# Reading a minibinder's interface with a glyoxalase

The starting design is a 90-residue minibinder that rests mainly through helices 3 and 5 on its target, a glyoxalase from Imperialibacter. All structures and binding outcomes here are computed, not measured.

Target sequence: MKHIFSILAASLIFCAGSFAQSAQKLPPLSFDHYALYVKDMNVSAKFYMKALGLKEMDCPIKDGRHRWFYLGNGQELHIIQGDNSKIQMEKNMHICLHTTDIKPYMKHLNEVGIPFESWQGKPGESNVRIDGASQIYIVDPDGYWVEINDANTK

Starting design: MSALDEFFEMAMRGASKEELRRFLDERAEELGNEGKFAIYAALNNDMPAEVYPKLKELGRKADEAHKKNPNGTRELQAEQARLIAEFSDR

Here is the predicted structure of the unmutated complex.
């Protein structure tokens, strides 16, 4: 009868431990960085600094192919140089950057002569999404689409 | 000769920024938005004049492409972005 009592006590401990561990949800994720594969990292870096005012950070990778930028909130843009000739550019695939007000960006892009457009492709215009967010799109030197919007701040 | 052509000819001849801005203010209704982006790229970035013929060509082609397909300018926009990044003063 000792074995039955020991099995019951071990089963209760094991079931409680197993049930608690199986109910434990995964640790949360958050966005960390976006990596952009470009033909010429120096051209791309100049573009993102001039167009969007991004601040460059030190890059720990020293192989001559990486330049990193702050995006705020501990998030980063990583510029990685290489042969990107097989990448298909598609407006539905874009990095999206949030700001509280897109009008200063529209003014700045006009002043520096960097084209921007609405989702519908109207040059020099923004559009309003059904959820009320205002948005614009730009194209970088490699042809990648970038959205700037004011979502979730209104 | 289009207003876009006239702007870049004036710029190539060394017209002052004040004269060029006056021309732009007077002729804005004759310009497409892509032509205006090309003009602002030239006017506000201290770009070398050897880049001006390419900027003009990109602006003209982008305005023409929009008449056929509103989303047809991506490659022209990418090239203008490249010129601004490579040749403008920072």
């Amino acid at each position: 009868m000792k074995h039955i009592f020991s099995i019951l006590a071990a089963s209760l401990i094991f079931c409680a431990g197993s049930f608690a561990q199986s109910a434990q949800k995964l640790p949360p994720l958050s966005f960390d960085h976006y990596a952009l594969y470009v033909k010429d990292m120096n051209v791309s870096a100049k573009f993102y600094m001039k167009a969007l005012g991004l601040k460059e950070m030190d890059c720990p990778i020293k192989d001559g192919r990486h330049r990193w930028f702050y995006l705020g909130n501990g998030q980063e843009l990583h510029i990685i140089q290489g042969d990107n000739s097989k990448i298909q550019m598609e407006k539905n695939m874009h990095i999206c950057l949030h700001t509280t007000d897109i009008k200063p960006y529209m003014k700045h892009l006009n002043e520096v002569g960097i084209p921007f457009e609405s989702w519908q492709g109207k040059p020099g215009e923004s559009n309003v999404r059904i959820d009320g967010a205002s948005q614009i799109y730009i194209v970088d030197p490699d042809g990648y689409w970038v959205e700037i919007n004011d979502a979730n701040t209104k | 000769m289009s207003a876009l052509d006239e702007f870049f000819e004036m710029a190539m001849r060394g017209a002052s920024k004040e004269e060029l801005r006056r021309f732009l203010d007077e002729r804005a209704e004759e310009l497409g938005n892509e032509g205006k982006f090309a003009i602002y790229a030239a006017l506000n970035n201290d770009m070398p004049a050897e880049v001006y013929p390419k900027l003009k060509e990109l602006g003209r082609k982008a305005d023409e492409a929009h008449k056929k397909n509103p989303n047809g300018t991506r490659e022209l926009q990418a090239e203008q972005a490249r010129l601004i990044a490579e040749f403008s003063d920072r």

On binder helix 3, F37 nestles among target residues N110, G113 to F116, and G124, while the binder's N33 and E34 lie against target P123. Helix 5 covers a largely nonpolar surface that includes the target's F47, V139 and P141. Each mutant is compared with its parent, the best design up to that point.

## Along helix 3

What does Y40K do, trading an aromatic ring on helix 3 for a positive charge?

Prediction: Binding is stronger. The tyrosine lies against target N110, whereas the lysine forms a salt bridge with target E111. Pairing that charge seems more useful than the ring's packing, and Y40K is carried forward.

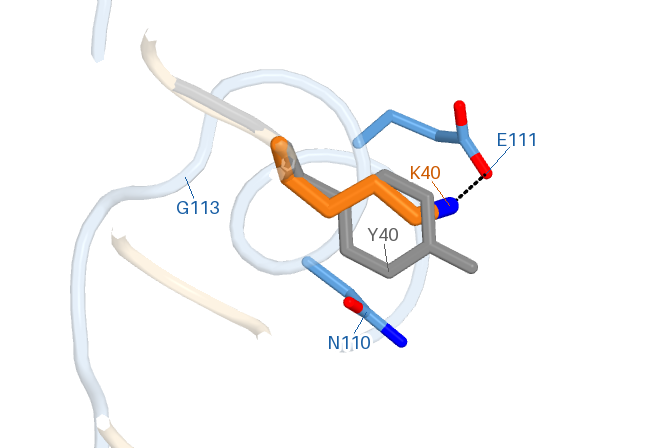
Y40K with target N110, E111 and G113, showing the old side chain in gray, the new in orange and the target's residues in blue. These views use one predicted model apiece and draw its polar contacts as dashes; the description keeps to bonds found in a majority of the models.

How does a similar exchange fare one turn earlier, with F37R?

Prediction: Affinity is lower. Arginine hydrogen-bonds to target N110 but gives up the ring's contacts with target I114, F116 and G124. Binder N33 also lets go of target P123. The polar bond apparently cannot repay the lost packing.

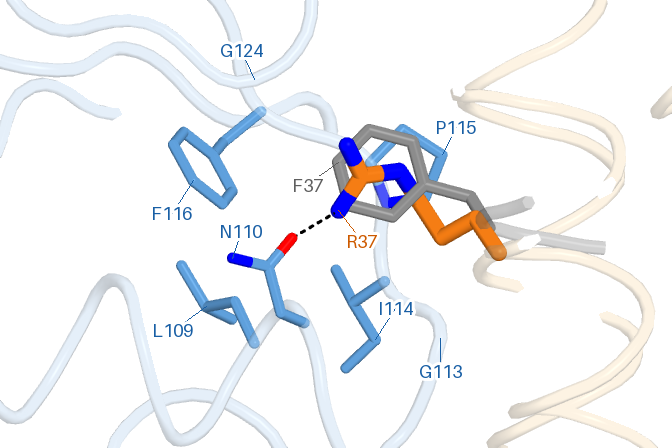
F37R with target N110, G113 to F116, and G124.

What if K40L puts a nonpolar side chain in place of the lysine?

Prediction: Binding is weaker. The salt bridge disappears, and leucine only grazes target N110, E111 and G113. It probably finds too little surface to bury in exchange, so K40 stays.

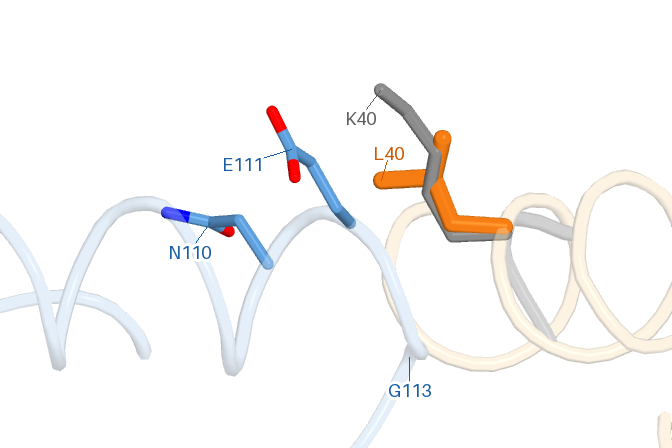
K40L beside target N110, E111 and G113.

Next door on helix 3, what comes of enlarging alanine with A41L?

Prediction: The complex is greatly destabilized. Alanine just brushes target V112 and G113, and the mutant cannot be placed reliably on the target. Leucine may crowd a narrow gap, though there are no dependable contacts to confirm it.

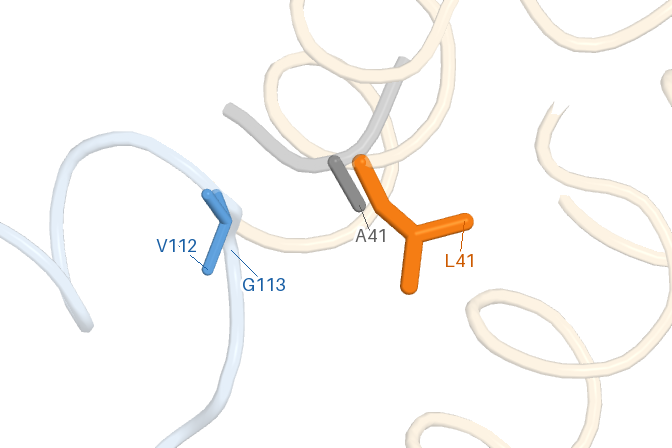
A41L beside target V112 and G113.

Does shortening a polar side chain early in helix 3, with N33S, matter?

Prediction: Affinity is about the same. Serine still touches target P123 but lacks asparagine's hydrogen bond to its backbone, suggesting that this bond contributes little. The parent is kept.

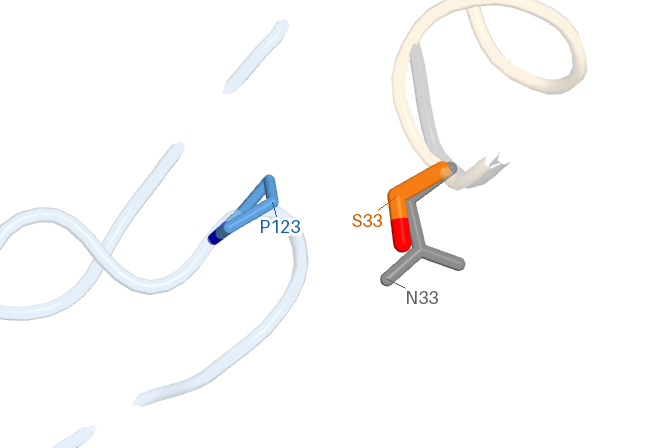
N33S with target P123.

And what about lengthening that side chain, with N33Q?

Prediction: Affinity is higher. Glutamine also lacks the hydrogen bond, but lies across both P123 and G124 of the target. Its extra reach plausibly improves the fit, even though binder I84 loses contact with target G113. N33Q joins Y40K in the parent.

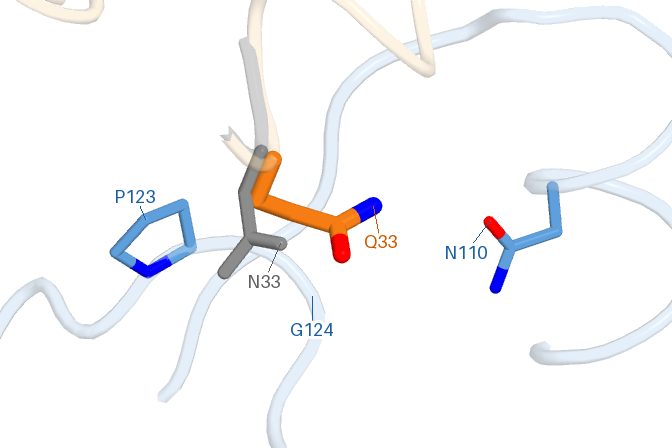
N33Q with target N110, P123 and G124.

With glutamine now a turn away, how does F37R fare?

Prediction: Binding is much weaker. Arginine hydrogen-bonds to target N110 and the I114 backbone, but lacks phenylalanine's packing against I114 and G124. The binder's Q33 and E34 also lose target G124 and P123, respectively. New contacts from binder R82 and I84 apparently fall short of compensating for this loosened patch.

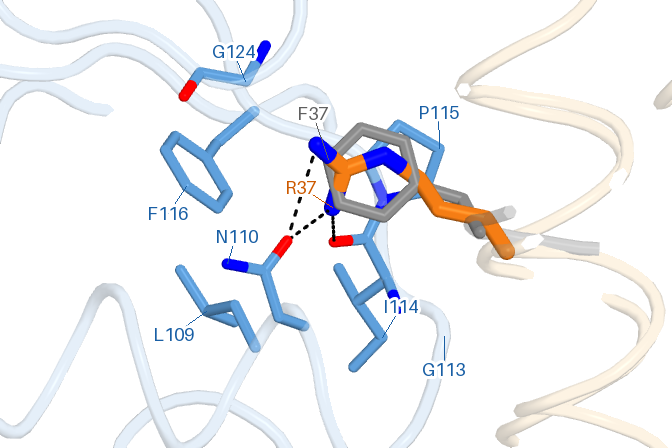
F37R with target N110, G113 to F116, and G124.

## Helices 5 and 3, and the loop after helix 3

What happens when A81W places a large ring on helix 5?

Prediction: Affinity is far lower. Tryptophan keeps alanine's contacts with target F47 and P141 and adds target K50 and I114. Elsewhere, target E111 loses its salt bridge to binder K40 and a hydrogen bond to binder N44, and binder I84 leaves target I114. The bulk probably shifts the binder, gaining local contact at the expense of the wider interface.

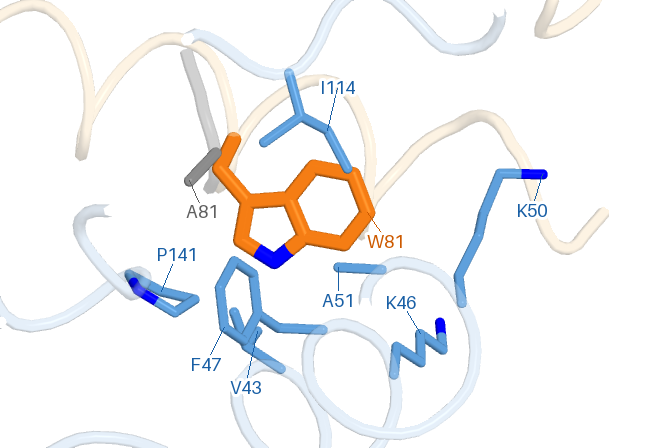
A81W among target F47, K50, I114 and P141.

Back on helix 3, what does the smaller, still nonpolar side chain of F37V do?

Prediction: It destabilizes the complex. Valine retains target G113, I114 and P115 but misses N110, F116 and G124. Although binder Q33 and A41 gain contacts, binder R82 loses its packing against target P141. This site seems to need the ring's breadth as well as its hydrophobicity.

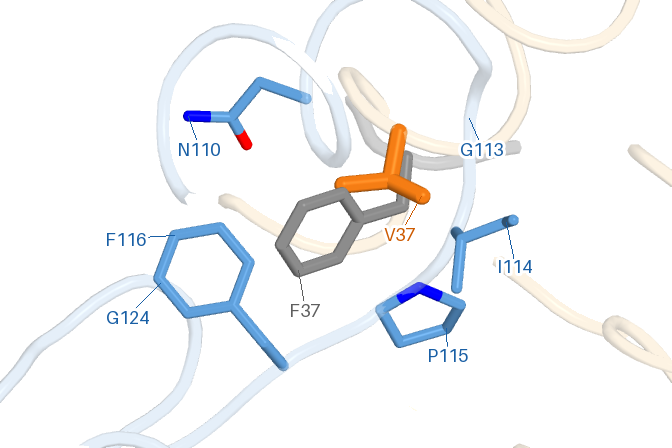
F37V with target N110, G113 to F116, and G124.

In the loop after helix 3, how does N44E, an acid for an amide, affect binding?

Prediction: Binding weakens. Asparagine hydrogen-bonds to both the backbone and side chain of target E111. Glutamate still touches that residue, but its side chain cannot donate those bonds and brings like charges together. Both effects are likely costs.

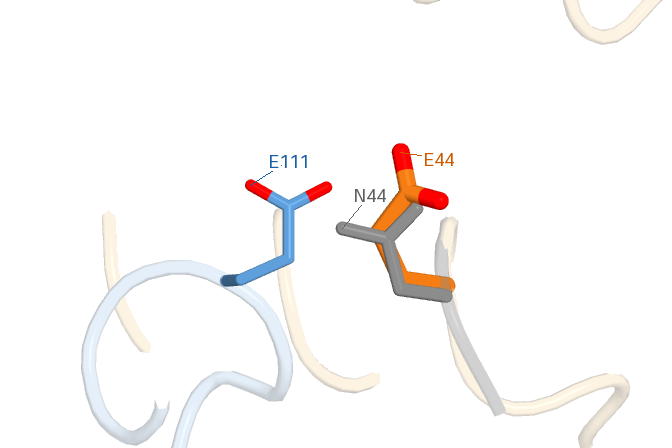
N44E beside target E111.

What follows when R82V removes a long, charged side chain from helix 5?

Prediction: Binding is essentially unchanged. Valine gives up arginine's hydrogen bond to the backbone of target P141 but still rests on the proline, while binder A41 gains contact with target G113. Packing may suffice here. The parent keeps R82.

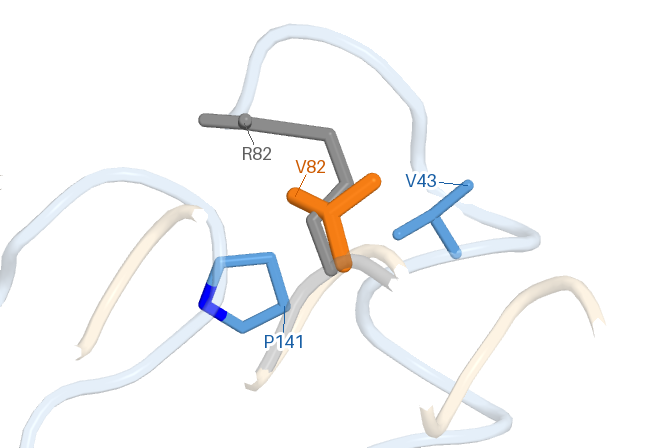
R82V with target V43 and P141.

Earlier on that helix, what is the effect of going from polar to aromatic with Q77F?

Prediction: Affinity hardly moves. Both side chains lie against target P115 and V139, but phenylalanine loses the hydrogen bond to target E117, and binder F37 slips off target I114. Burying the ring may offset those losses. Q77 is retained.

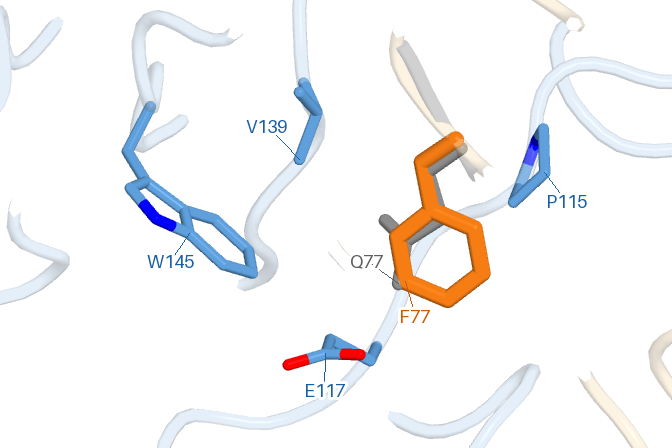
Q77F with target P115, E117, V139 and W145.

## The C-terminal region and the start of helix 3

Does D89E, a longer acid in the binder's tail, make a difference?

Prediction: The complex is about as stable as before. Neither side chain holds a steady contact with the target in this comparison, so the added length presumably has little to act on. D89 stays.

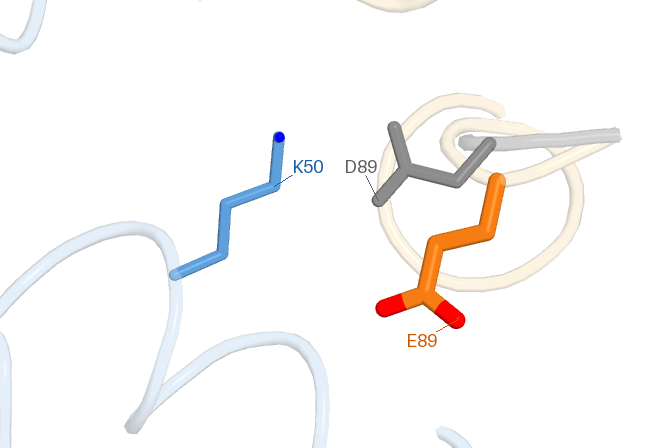
D89E with target K50.

What does Q33W bring, putting an indole ring early in helix 3?

Prediction: Affinity drops. Tryptophan covers target P123 and G124, as glutamine does, and adds a hydrogen bond to the P123 backbone. Binder I84 regains target G113, but the binder's E34 and E86 lose target P123 and V43, respectively. The ring may be too large to fit without disturbing other contacts.

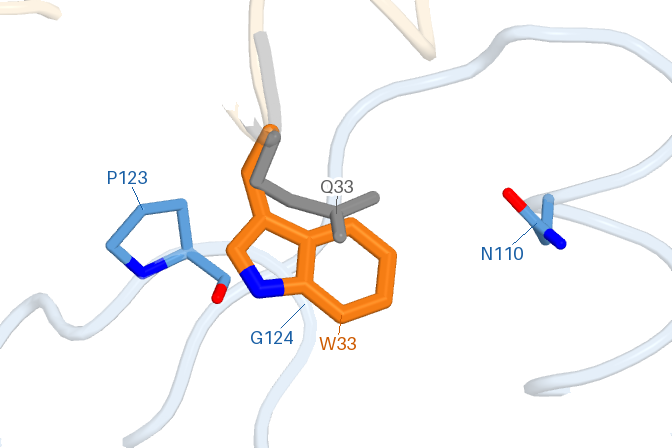
Q33W with target N110, P123 and G124.

How does R82K fare, exchanging one positive side chain for another on helix 5?

Prediction: Binding is weaker. Lysine stays against target P141 without arginine's backbone hydrogen bond, while binder D89 gains a salt bridge to target K46. Valine loses the same hydrogen bond at no evident cost, so the contacts leave this outcome unexplained.

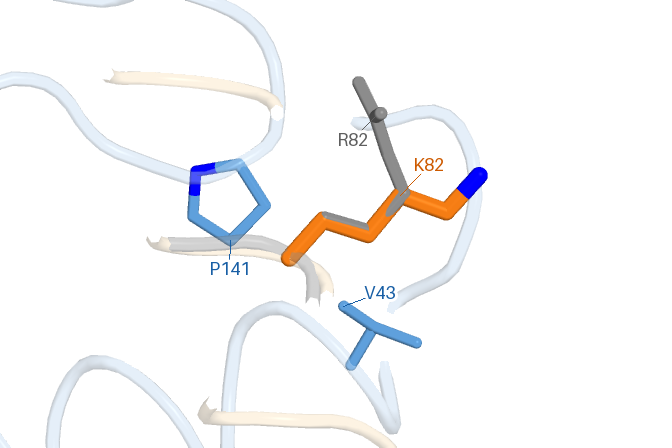
R82K with target V43 and P141.

Just beyond helix 5, what happens when S88K adds length and charge?

Prediction: The mutation severely destabilizes the complex. Serine sits against target K50, whereas the mutant has no trustworthy bound arrangement. Crowding and repulsion between the lysines are plausible causes, but remain conjecture.

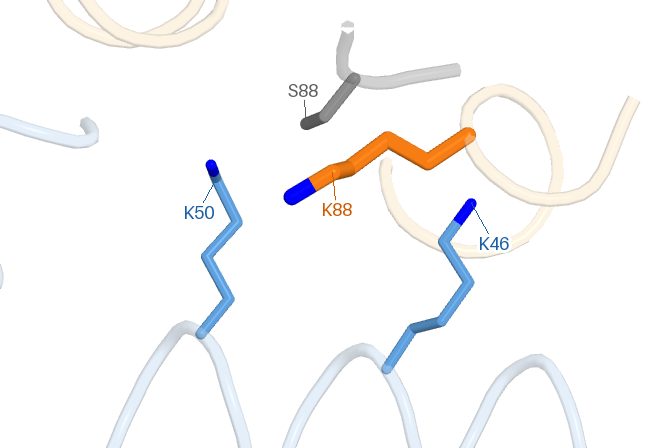
S88K laid onto the parent's pose, with target K46 and K50.

On helix 3, what does E34Y do, replacing an acid with an aromatic ring?

Prediction: Binding is stronger. Glutamate touches only target P123, while tyrosine reaches target P115 as well. Aromatic faces pack well against proline rings, which likely explains the gain. E34Y is carried forward.

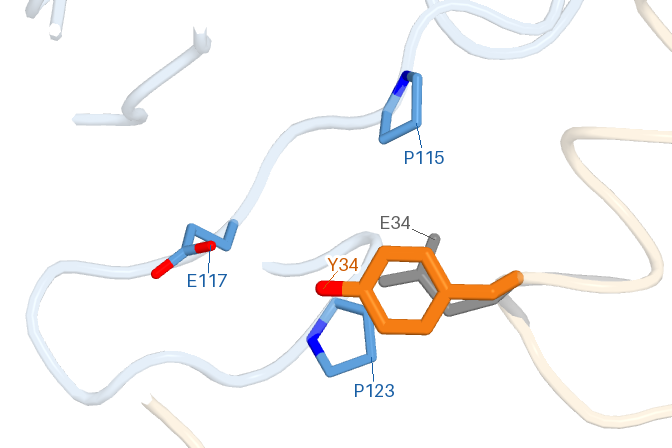
E34Y with target P115, E117 and P123.

## The whole interface

The best design in the series is N33Q+E34Y+Y40K. Its predicted binding is much stronger than the starting design's, and its interface is modelled with confidence.

Final design: MSALDEFFEMAMRGASKEELRRFLDERAEELGQYGKFAIKAALNNDMPAEVYPKLKELGRKADEAHKKNPNGTRELQAEQARLIAEFSDR

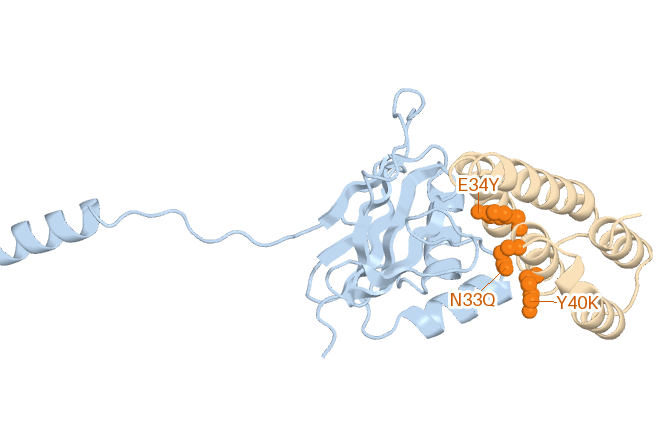
The final complex, with the target in pale blue, the binder in pale orange and the side chains that differ from the start as orange spheres.

What, then, does this target want from a binder? On helix 3, the predictions favor phenylalanine at 37, spread over the target surface around G113 to F116, with glutamine at 33 and tyrosine at 34 covering the nearby prolines. Target E111 is best met by a positive charge at binder position 40 and a neutral hydrogen-bond donor at 44.

Helix 5 supplies packing around target F47, V139 and P141. There is some latitude here, with glutamine or phenylalanine at 77 and arginine or valine at 82, though lysine at 82 lowers predicted affinity.

The predictions also favor keeping the binder's A41, A81 and S88 small, and avoiding arginine or valine at 37, tryptophan at 33, leucine at 40 and an acid at 44. They tend to reward side chains that complement the nearby target surface while leaving the rest of the interface largely in place.